A tryptophan, with a tyrosine next to it, marks this site on geranylgeranylglyceryl phosphate synthase from Methanococcus aeolicus. The design facing it is a two-helix minibinder of 63 residues. Every structure and every verdict on binding here comes from computation, not from experiment.

Target sequence: MFGKVEEKLNNVLKTEGALYFILIDPDEKNCLEIAEKVKDYADAIILGGSIGITNLDETTKQIKEIIGDIPIILFPGNVDGLTPYADAVFFMSFMNSNNTYWTTTAPTLGAITVKKYNLEPISMAYLGIEPIKRTAVGFVGEVNEIPQRKPEIAGMYCLSAKYFGMRWAYLEAGSGAELPVSNEIIGISKKLSGINIIVGGGIRTPETAYQKVLSGADAIVTGTLIEDNPDAVKEMRNAIKKAGIDKL

Starting binder: VEEEAFQRYQAALRELARLVRAKAAARDAGNEEKFQRVKAQVEEQMQKAMDIATEGIVKDLNQ

The predicted pose of the binder on its target:
């Protein structure tokens, strides 16, 4: 049985064919302004990237007040990225990390906090795709990078995620990445696993987002684009939703 | 007492996250001696967090 947030997301997928997630870093000084500008265009607000510069609890409350009924889903970078004031958390394993801290230990330690806070856990595989090694998350996470020219490897990880009972996979090229995850990786990951595919990193234009959804992505995440040009979210959303309808 | 143990747990997790970042920074700087020292501190801190959880928190949640 899915939690309330995951059920809502699956209903949007059923009727609209695609999801738009907007990533907000709660440590950014303009995060509340961003939340106000984007609230009408996101299917969920994803909170991630925090290293504790701001008070996560207070900032999450403030964002919640701004965005109303739009779900807030935590996307924690480590065991300390959790707050009881969000609606859900992507409960993830960094499956292609070379360090069991990122695959297993950190999620195990975080599970206690998730239960105590009564957060809805959304089970997810987090997969680092080239060029993620050039980003902070790839470096800190000790990633065994999946090369763009070997899409079968991404497919294998996503199939494994399905067999472990995960319902989502996040294909991550990294914040500010030069190249997004390829259409070929997305396609084989979706076809082989059948789970929900989230794609993030390097998606800068509505046409790119359209093509990723058409290739098999169920959700698109943008964050760097929003920080530079918040007004572009409407065009991004429209392209994502058009692709979602086109592929139904 | 329960809330006190949970607050100690959260503090232990914040310190663990800090040490993990420090380990990565030492690796990036090529400072092998600091890297090995902080790596050991990460391992100790993981055990400390686990001990706090198992001494009472998990038992309380199981009730």
């Amino acid at each position: 049985m899915f939690g309330k947030v995951e059920e809502k997301l699956n209903n949007v997928l059923k009727t609209e064919g695609a999801l738009y997630f907007i990533l907000i870093d709660p440590d950014e000084k303009n995060c509340l302004e961003i939340a106000e500008k984007v609230k009408d265009y996101a299917d969920a607000i994803i909170l991630g990237g925090s290293i504790g510069i701001t008070n996560l609890d207070e900032t999450t409350k403030q964002i919640k007040e701004i965005i109303g009924d739009i779900p807030i889903i935590l996307f924690p970078g480590n065991v300390d990225g959790l707050t009881p004031y969000a609606d859900a958390v992507f409960f993830m394993s960094f499956m292609n990390s070379n360090n069991t801290y990122w695959t297993t230990t950190a999620p195990t330690l975080g599970a206690i906090t998730v239960k105590k806070y009564n957060l809805e856990p959304i089970s997810m595989a987090y997969l680092g795709i080239e060029p993620i090694k050039r980003t902070a998350v790839g470096f800190v996470g000790e990633v065994n990078e999946i090369p763009q020219r070997k899409p079968e490897i991404a497919g294998m990880y996503c199939l494994s995620a399905k067999y472990f009972g995960m319902r989502w996979a996040y294909l991550e090229a990294g914040s500010g990445a030069e190249l997004p995850v390829s259409n070929e990786i997305i396609g084989i990951s979706k076809k082989l696993s059948g789970i929900n595919i989230i794609v993030g990193g390097g998606i800068r234009t509505p046409e790119t987002a359209y093509q990723k959804v058409l290739s098999g992505a169920d959700a698109i995440v943008t964050g760097t684009l929003i920080e530079d040009n918040p007004d572009a979210v409407k065009e991004m959303r429209n392209a994502i939703k058009k692709a979602g309808i086109d592929k139904l | 007492v329960e809330e006190e143990a949970f607050q100690r747990y959260q503090a232990a997790l914040r310190e663990l996250a800090r040490l993990v970042r420090a380990k990565a920074a030492a690796r990036d700087a090529g400072n092998e001696e600091k890297f090995q020292r902080v790596k050991a501190q990460v391992e100790e801190q993981m055990q400390k967090a686990m001990d706090i959880a198992t001494e009472g928190i998990v038992k309380d949640l199981n009730q």

Binder helix 1 makes most of the contacts. At one end, its F6 lies against target T113, K116 and Y117. In the middle, its L13 meets target V79 and L109, and its V20 meets the aromatic pair, Y101 and W102. The far end reaches target F139, V140 and E142. Each step is compared with the reference, meaning the best design so far, beginning with the starting binder.

Step 1, A17H in helix 1, ranks far lower. Alanine sits against target loop residues N78 and D80, and histidine keeps both contacts while adding a hydrogen bond to D80. Farther along, binder R27 loses its hydrogen bond to the target F139 backbone. The ring may be too bulky here, shifting the helix at a cost the new bond cannot repay.

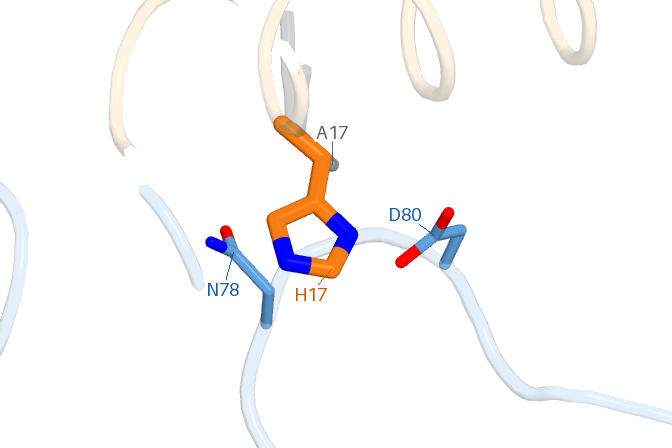
A17H beside target N78 and D80, with the old side chain gray, the new one orange and target residues blue. Dashes in these pictures mark polar contacts in a single prediction; the description keeps to bonds found in a majority of the models.

Step 2, Q10T, leaves the ranking about the same. Glutamine hydrogen-bonds to target T113, whereas the shorter threonine only grazes Y117. That bond seems to be worth little, perhaps because water can satisfy the same groups.

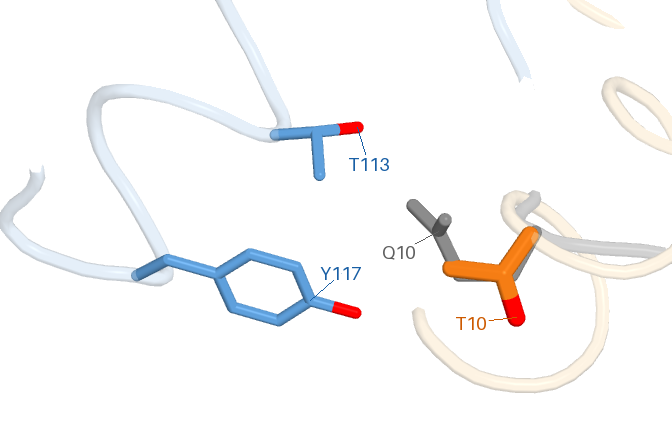
Q10T with target T113 and Y117.

Step 3 combines F6Q, Q10L and L13H, giving a far poorer predicted binder. The model cannot place it reliably, so there are no new contacts to read. Plausibly, polar replacements spoil the packing of F6 around target Y117 and of L13 against target V79 and L109, but the effects cannot be separated.

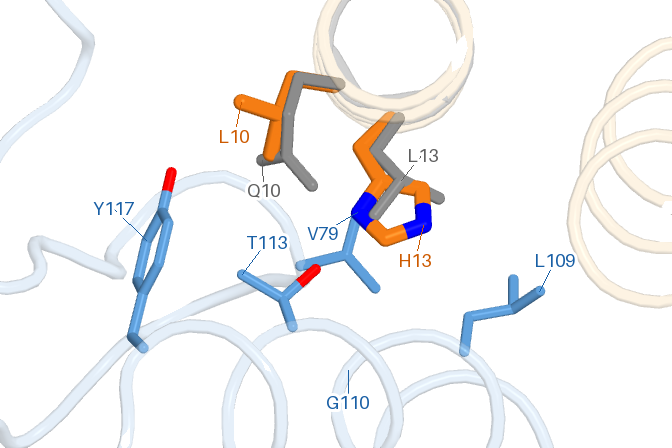
L13H and Q10L with target V79, L109, G110, T113 and Y117.

Step 4, L16I, is computed to be neutral. Both isomers lay a hydrophobic surface against target Y101. Nearby, target E142 loses its salt bridge to binder K23 and gains packing from binder R27.

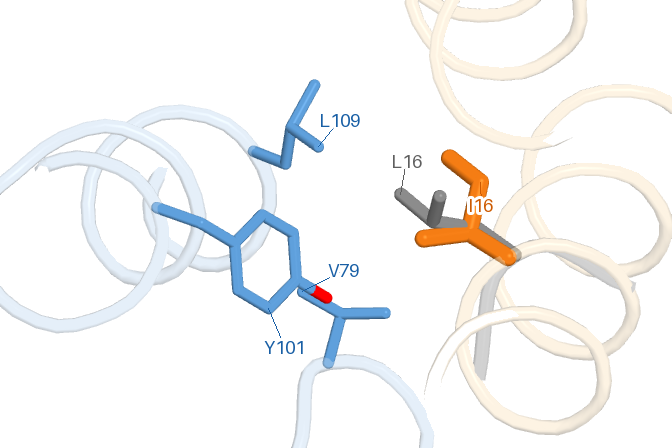
L16I near target V79, Y101 and L109.

With A49N in helix 2, step 5 ranks level with the reference. Asparagine reaches target L109, which alanine only brushes. Other contacts come and go, with binder M46 gaining target T105 and binder A24 losing target F139, for no net benefit.

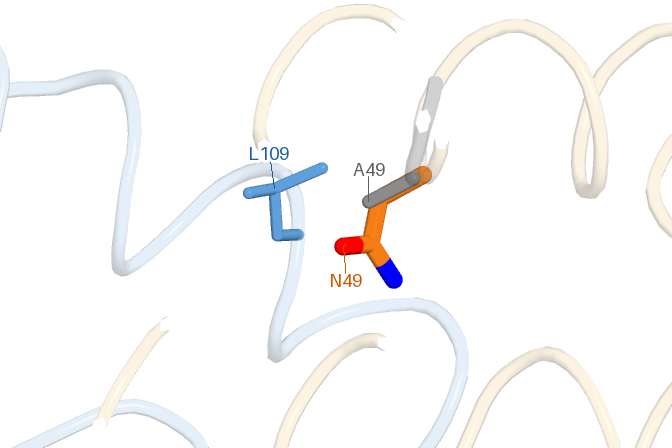
A49N next to target L109.

Step 6 makes F6V, D28V and L61Q, and the modelled interaction gets weaker. V6 keeps target K116 but no longer reaches T113 or Y117. V28 still touches target F139, while Q61 gives up leucine's packing on target I112 and K115. Lost hydrophobic contact at binder position 6, 61 or both is a reasonable explanation.

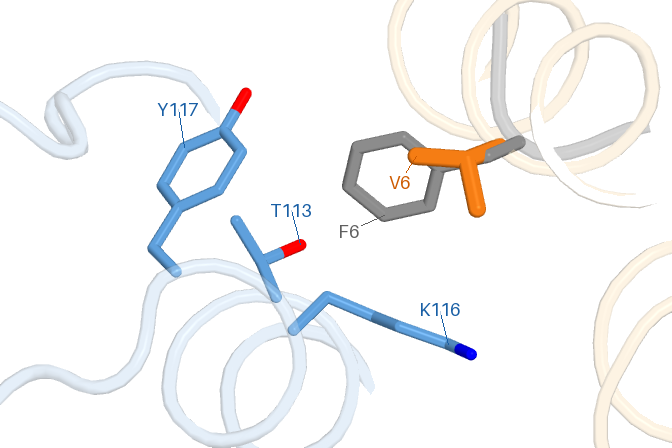
F6V with target T113, K116 and Y117.

Step 7, with L16W, R21V and A24L, is computed to be strongly unfavorable. The original residues contact target Y101, I51 and D80, and F139 and V140, but the variant has no dependable bound structure. Two enlarged side chains could crowd this face of the helix, though that remains a guess.

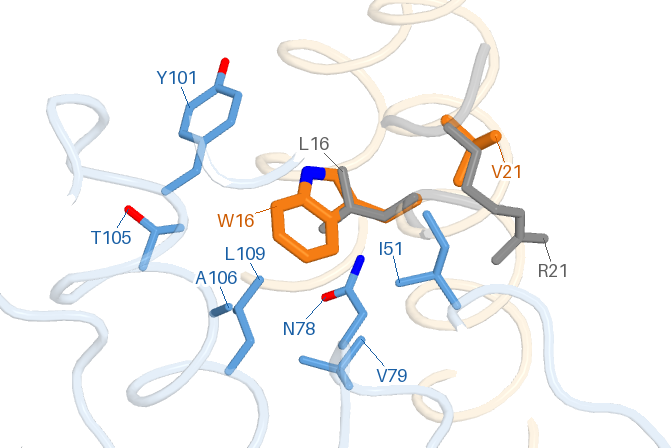
L16W and R21V among target I51, N78, V79, Y101, T105, A106 and L109.

Step 8 is A24V alone, and the ranking hardly moves. Valine touches target F139 and V140 just as alanine does, so there appears to be room for a little more bulk. Binder K23 again loses its salt bridge to target E142 without an evident penalty.

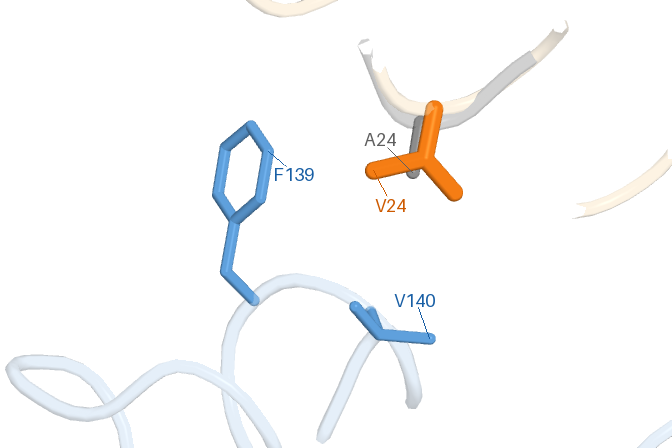
A24V against target F139 and V140.

Step 9, D28Y, gives a better predicted binder. Both residues contact target F139 from the far end of helix 1, so the gain probably lies in the quality of that contact. Tyrosine offers a broad aromatic face where aspartate holds a charge against a nonpolar ring. D28Y is carried forward in the new reference.

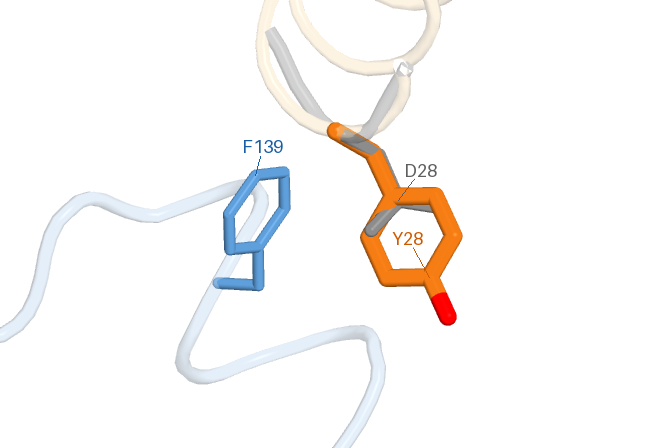
D28Y beside target F139.

Step 10 brings F6I, L13M and Y28L, and ranks far lower. I6 loses target T113 and Y117, L28 scarcely reaches target F139, and M13 retains target V79 and L109. Binder R27 also loses its polar links to target F139 and E142. Removing both aromatic rings is the likely cause, although methionine could contribute.

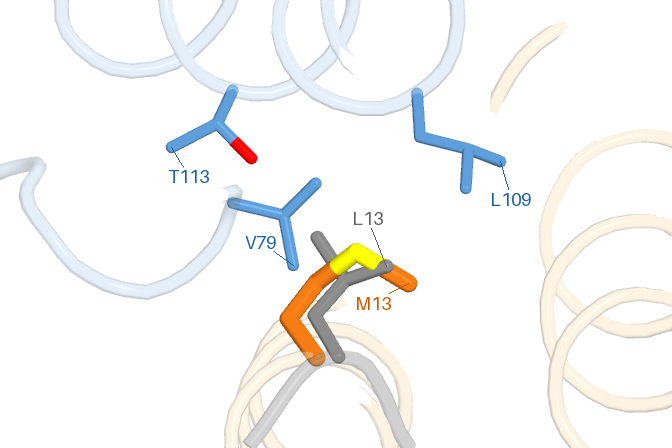
L13M with target V79, L109 and T113.

In step 11, A22L, R37K and A40K leave the modelled interaction essentially unchanged. None of these positions, one in helix 1 and two in helix 2, holds a consistent contact with the target before or after mutation.

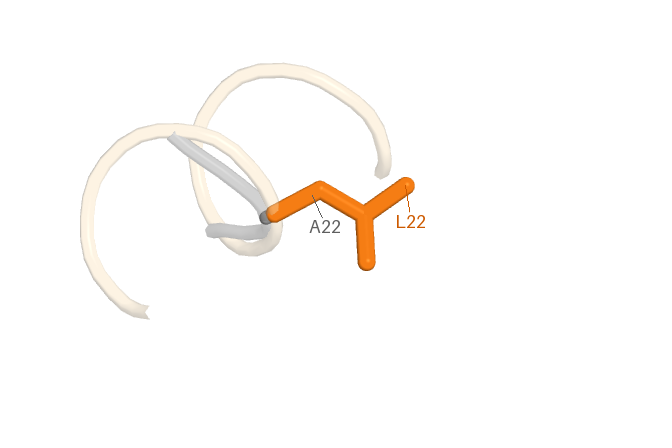
A22L, with no target residue close enough to draw.

Step 12, R21Q, is computed to be neutral. In the current reference, arginine rests on target I51 without the salt bridge to D80 seen in the starting design. Glutamine keeps the I51 contact, suggesting that the charge is dispensable.

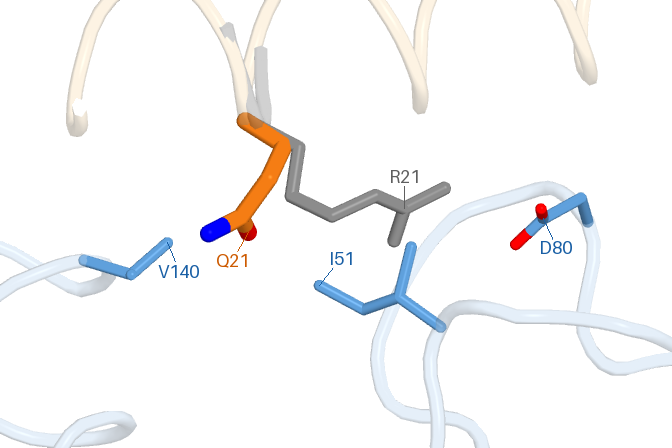
R21Q near target I51, D80 and V140.

Step 13 introduces Q10M, L13F and I57Y, and the modelled interaction gets much weaker. M10 packs against target V79 and T113, F13 adds target G110 to leucine's partners, and Y57 loses a faint contact with target I112. Farther along, binder A17 loses target D80, and binder R27 its hydrogen bond to target F139. Extra bulk in the middle may lever the helix out of position, though no single mutation can be blamed.

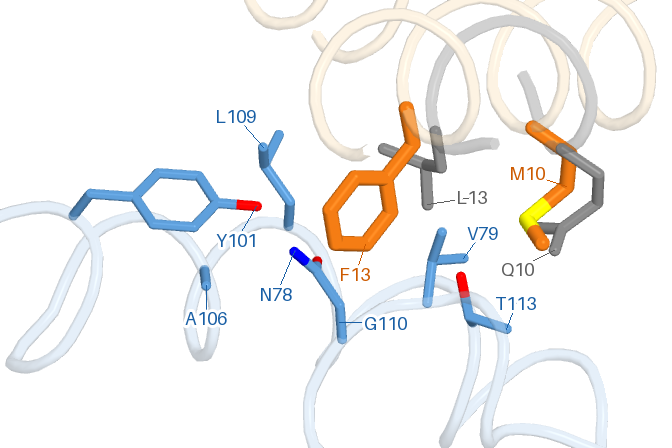
L13F and Q10M among target N78, V79, Y101, A106, L109, G110 and T113.

Step 14, A17T, ranks about even with the reference. Threonine stays against target N78 and D80 and hydrogen-bonds to D80, while binder R21 loses target I51 and binder A24 loses target V140. Histidine makes a bond to the same residue and fares far worse, which points to size as the difference.

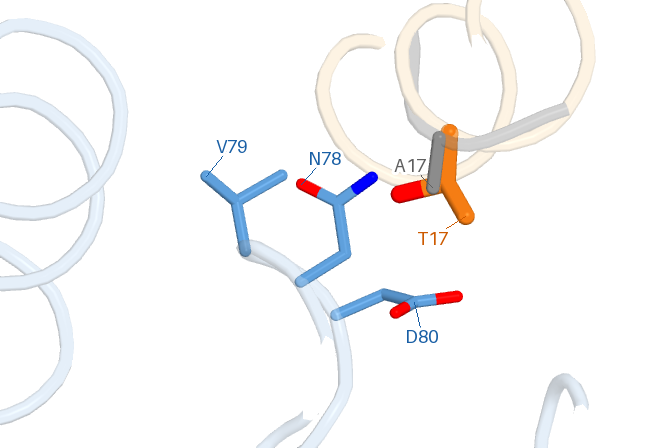
A17T with target N78, V79 and D80.

Step 15, R21G, makes no appreciable difference to the ranking. Removing the side chain removes the contact with target I51, and glycine usually favors helices less than arginine does. Together with R21Q, this suggests that position 21 contributes little to predicted binding.

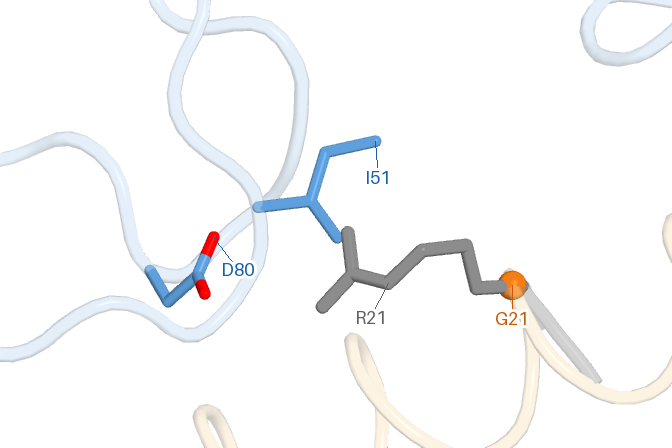
R21G near target I51 and D80.

Step 16, M50T in helix 2, yields a comparable predicted binder. Methionine lies against target L109, which threonine only skims, and binder R27 loses its polar links to target F139 and E142. A new salt bridge from binder E3 to target K116 might compensate, but the contacts do not clearly explain the tie.

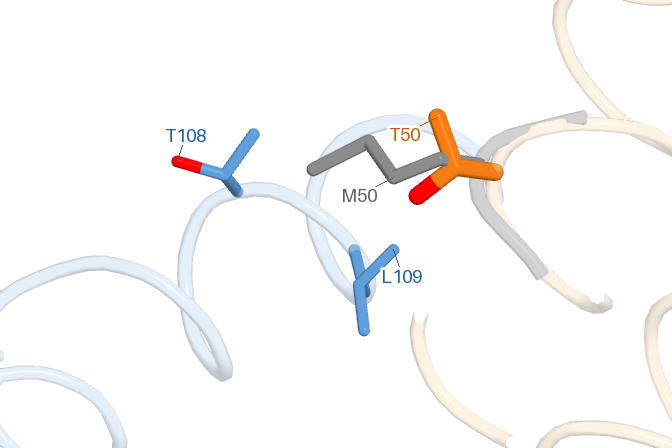
M50T with target T108 and L109.

Step 17 combines V1M, A17S and T54Q, and ranks slightly higher. The backbone of M1 gains a hydrogen bond to target K116. S17 keeps alanine's packing and hydrogen-bonds to target N78 and D80. Position 54 still has no stable target contact, and binder L61 loses target I112 and K115. A small hydroxyl seems well suited to the polar loop, but its effect is not isolated. All three mutations enter the reference.

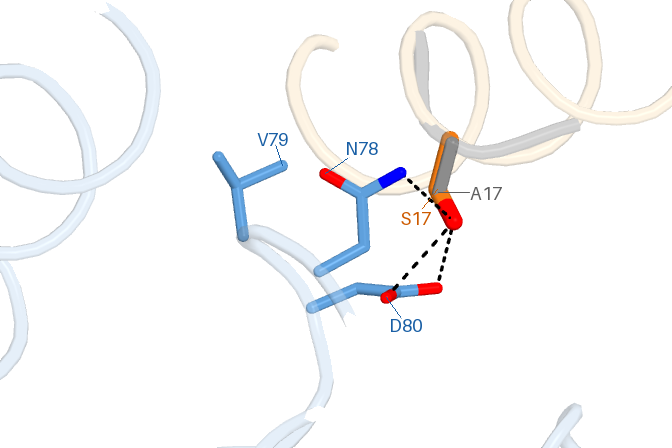
A17S beside target N78, V79 and D80.

Step 18, M46I in helix 2, is computed to be slightly favorable. Isoleucine keeps methionine's contact with target Y101 and adds T105. Its branched, less flexible side chain may fill that space more snugly, and the mutation is kept.

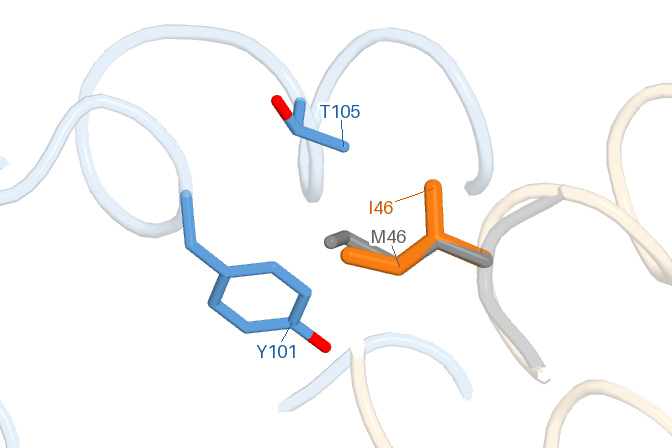
M46I against target Y101 and T105.

Step 19, F6E, gives a poorer predicted binder. Glutamate touches target K116 without forming a salt bridge and loses T113 and Y117, while binder A24 slips off target V140. This single mutation supports what the combined steps suggest: the ring at position 6 probably matters for the breadth of surface it covers.

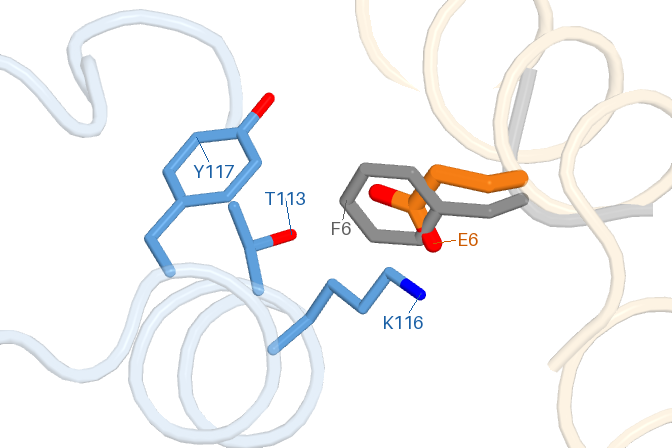
F6E with target T113, K116 and Y117.

The best design overall is the reference from step 18, which carries V1M, A17S, D28Y, M46I and T54Q. It ranks far higher than the start, and its interface is predicted with confidence.

Final binder: MEEEAFQRYQAALRELSRLVRAKAAARYAGNEEKFQRVKAQVEEQIQKAMDIAQEGIVKDLNQ

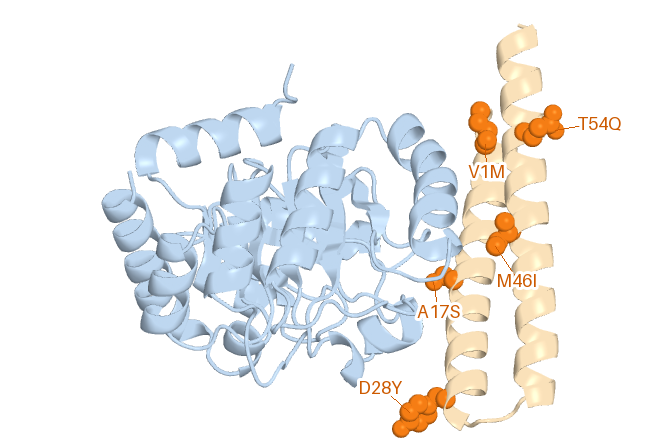
The whole final complex, with the target pale blue, the binder pale orange and side chains that differ from the start as orange spheres.

For this target, the predictions favor a helix with an aromatic residue at each end of its binding face: F6 across target T113, K116 and Y117, and Y28 against target F139. Between them, the best design uses medium-sized hydrophobic residues, with L13 on target V79 and L109, leucine at 16 on target Y101 (isoleucine also serves), and V20 on target Y101 and W102. Binder Y9 and R27 add hydrogen bonds to the target backbone, though neither they nor V20 are tested by mutation. From helix 2, isoleucine at 46 helps a little against target Y101 and T105.

The predictions also favor a small residue at binder position 17, facing target N78 and D80, where alanine, serine and threonine all fit, and they accept alanine or valine at 24. They argue against a bulky ring at 17 and against giving up either terminal aromatic. Changes to L13 call for caution, since every variant carrying one ranks far lower, although always alongside other mutations. Binder positions 10, 21, 49 and 50 tolerate the single changes tried, and an extra hydrogen bond or salt bridge does not by itself promise a stronger modelled interaction.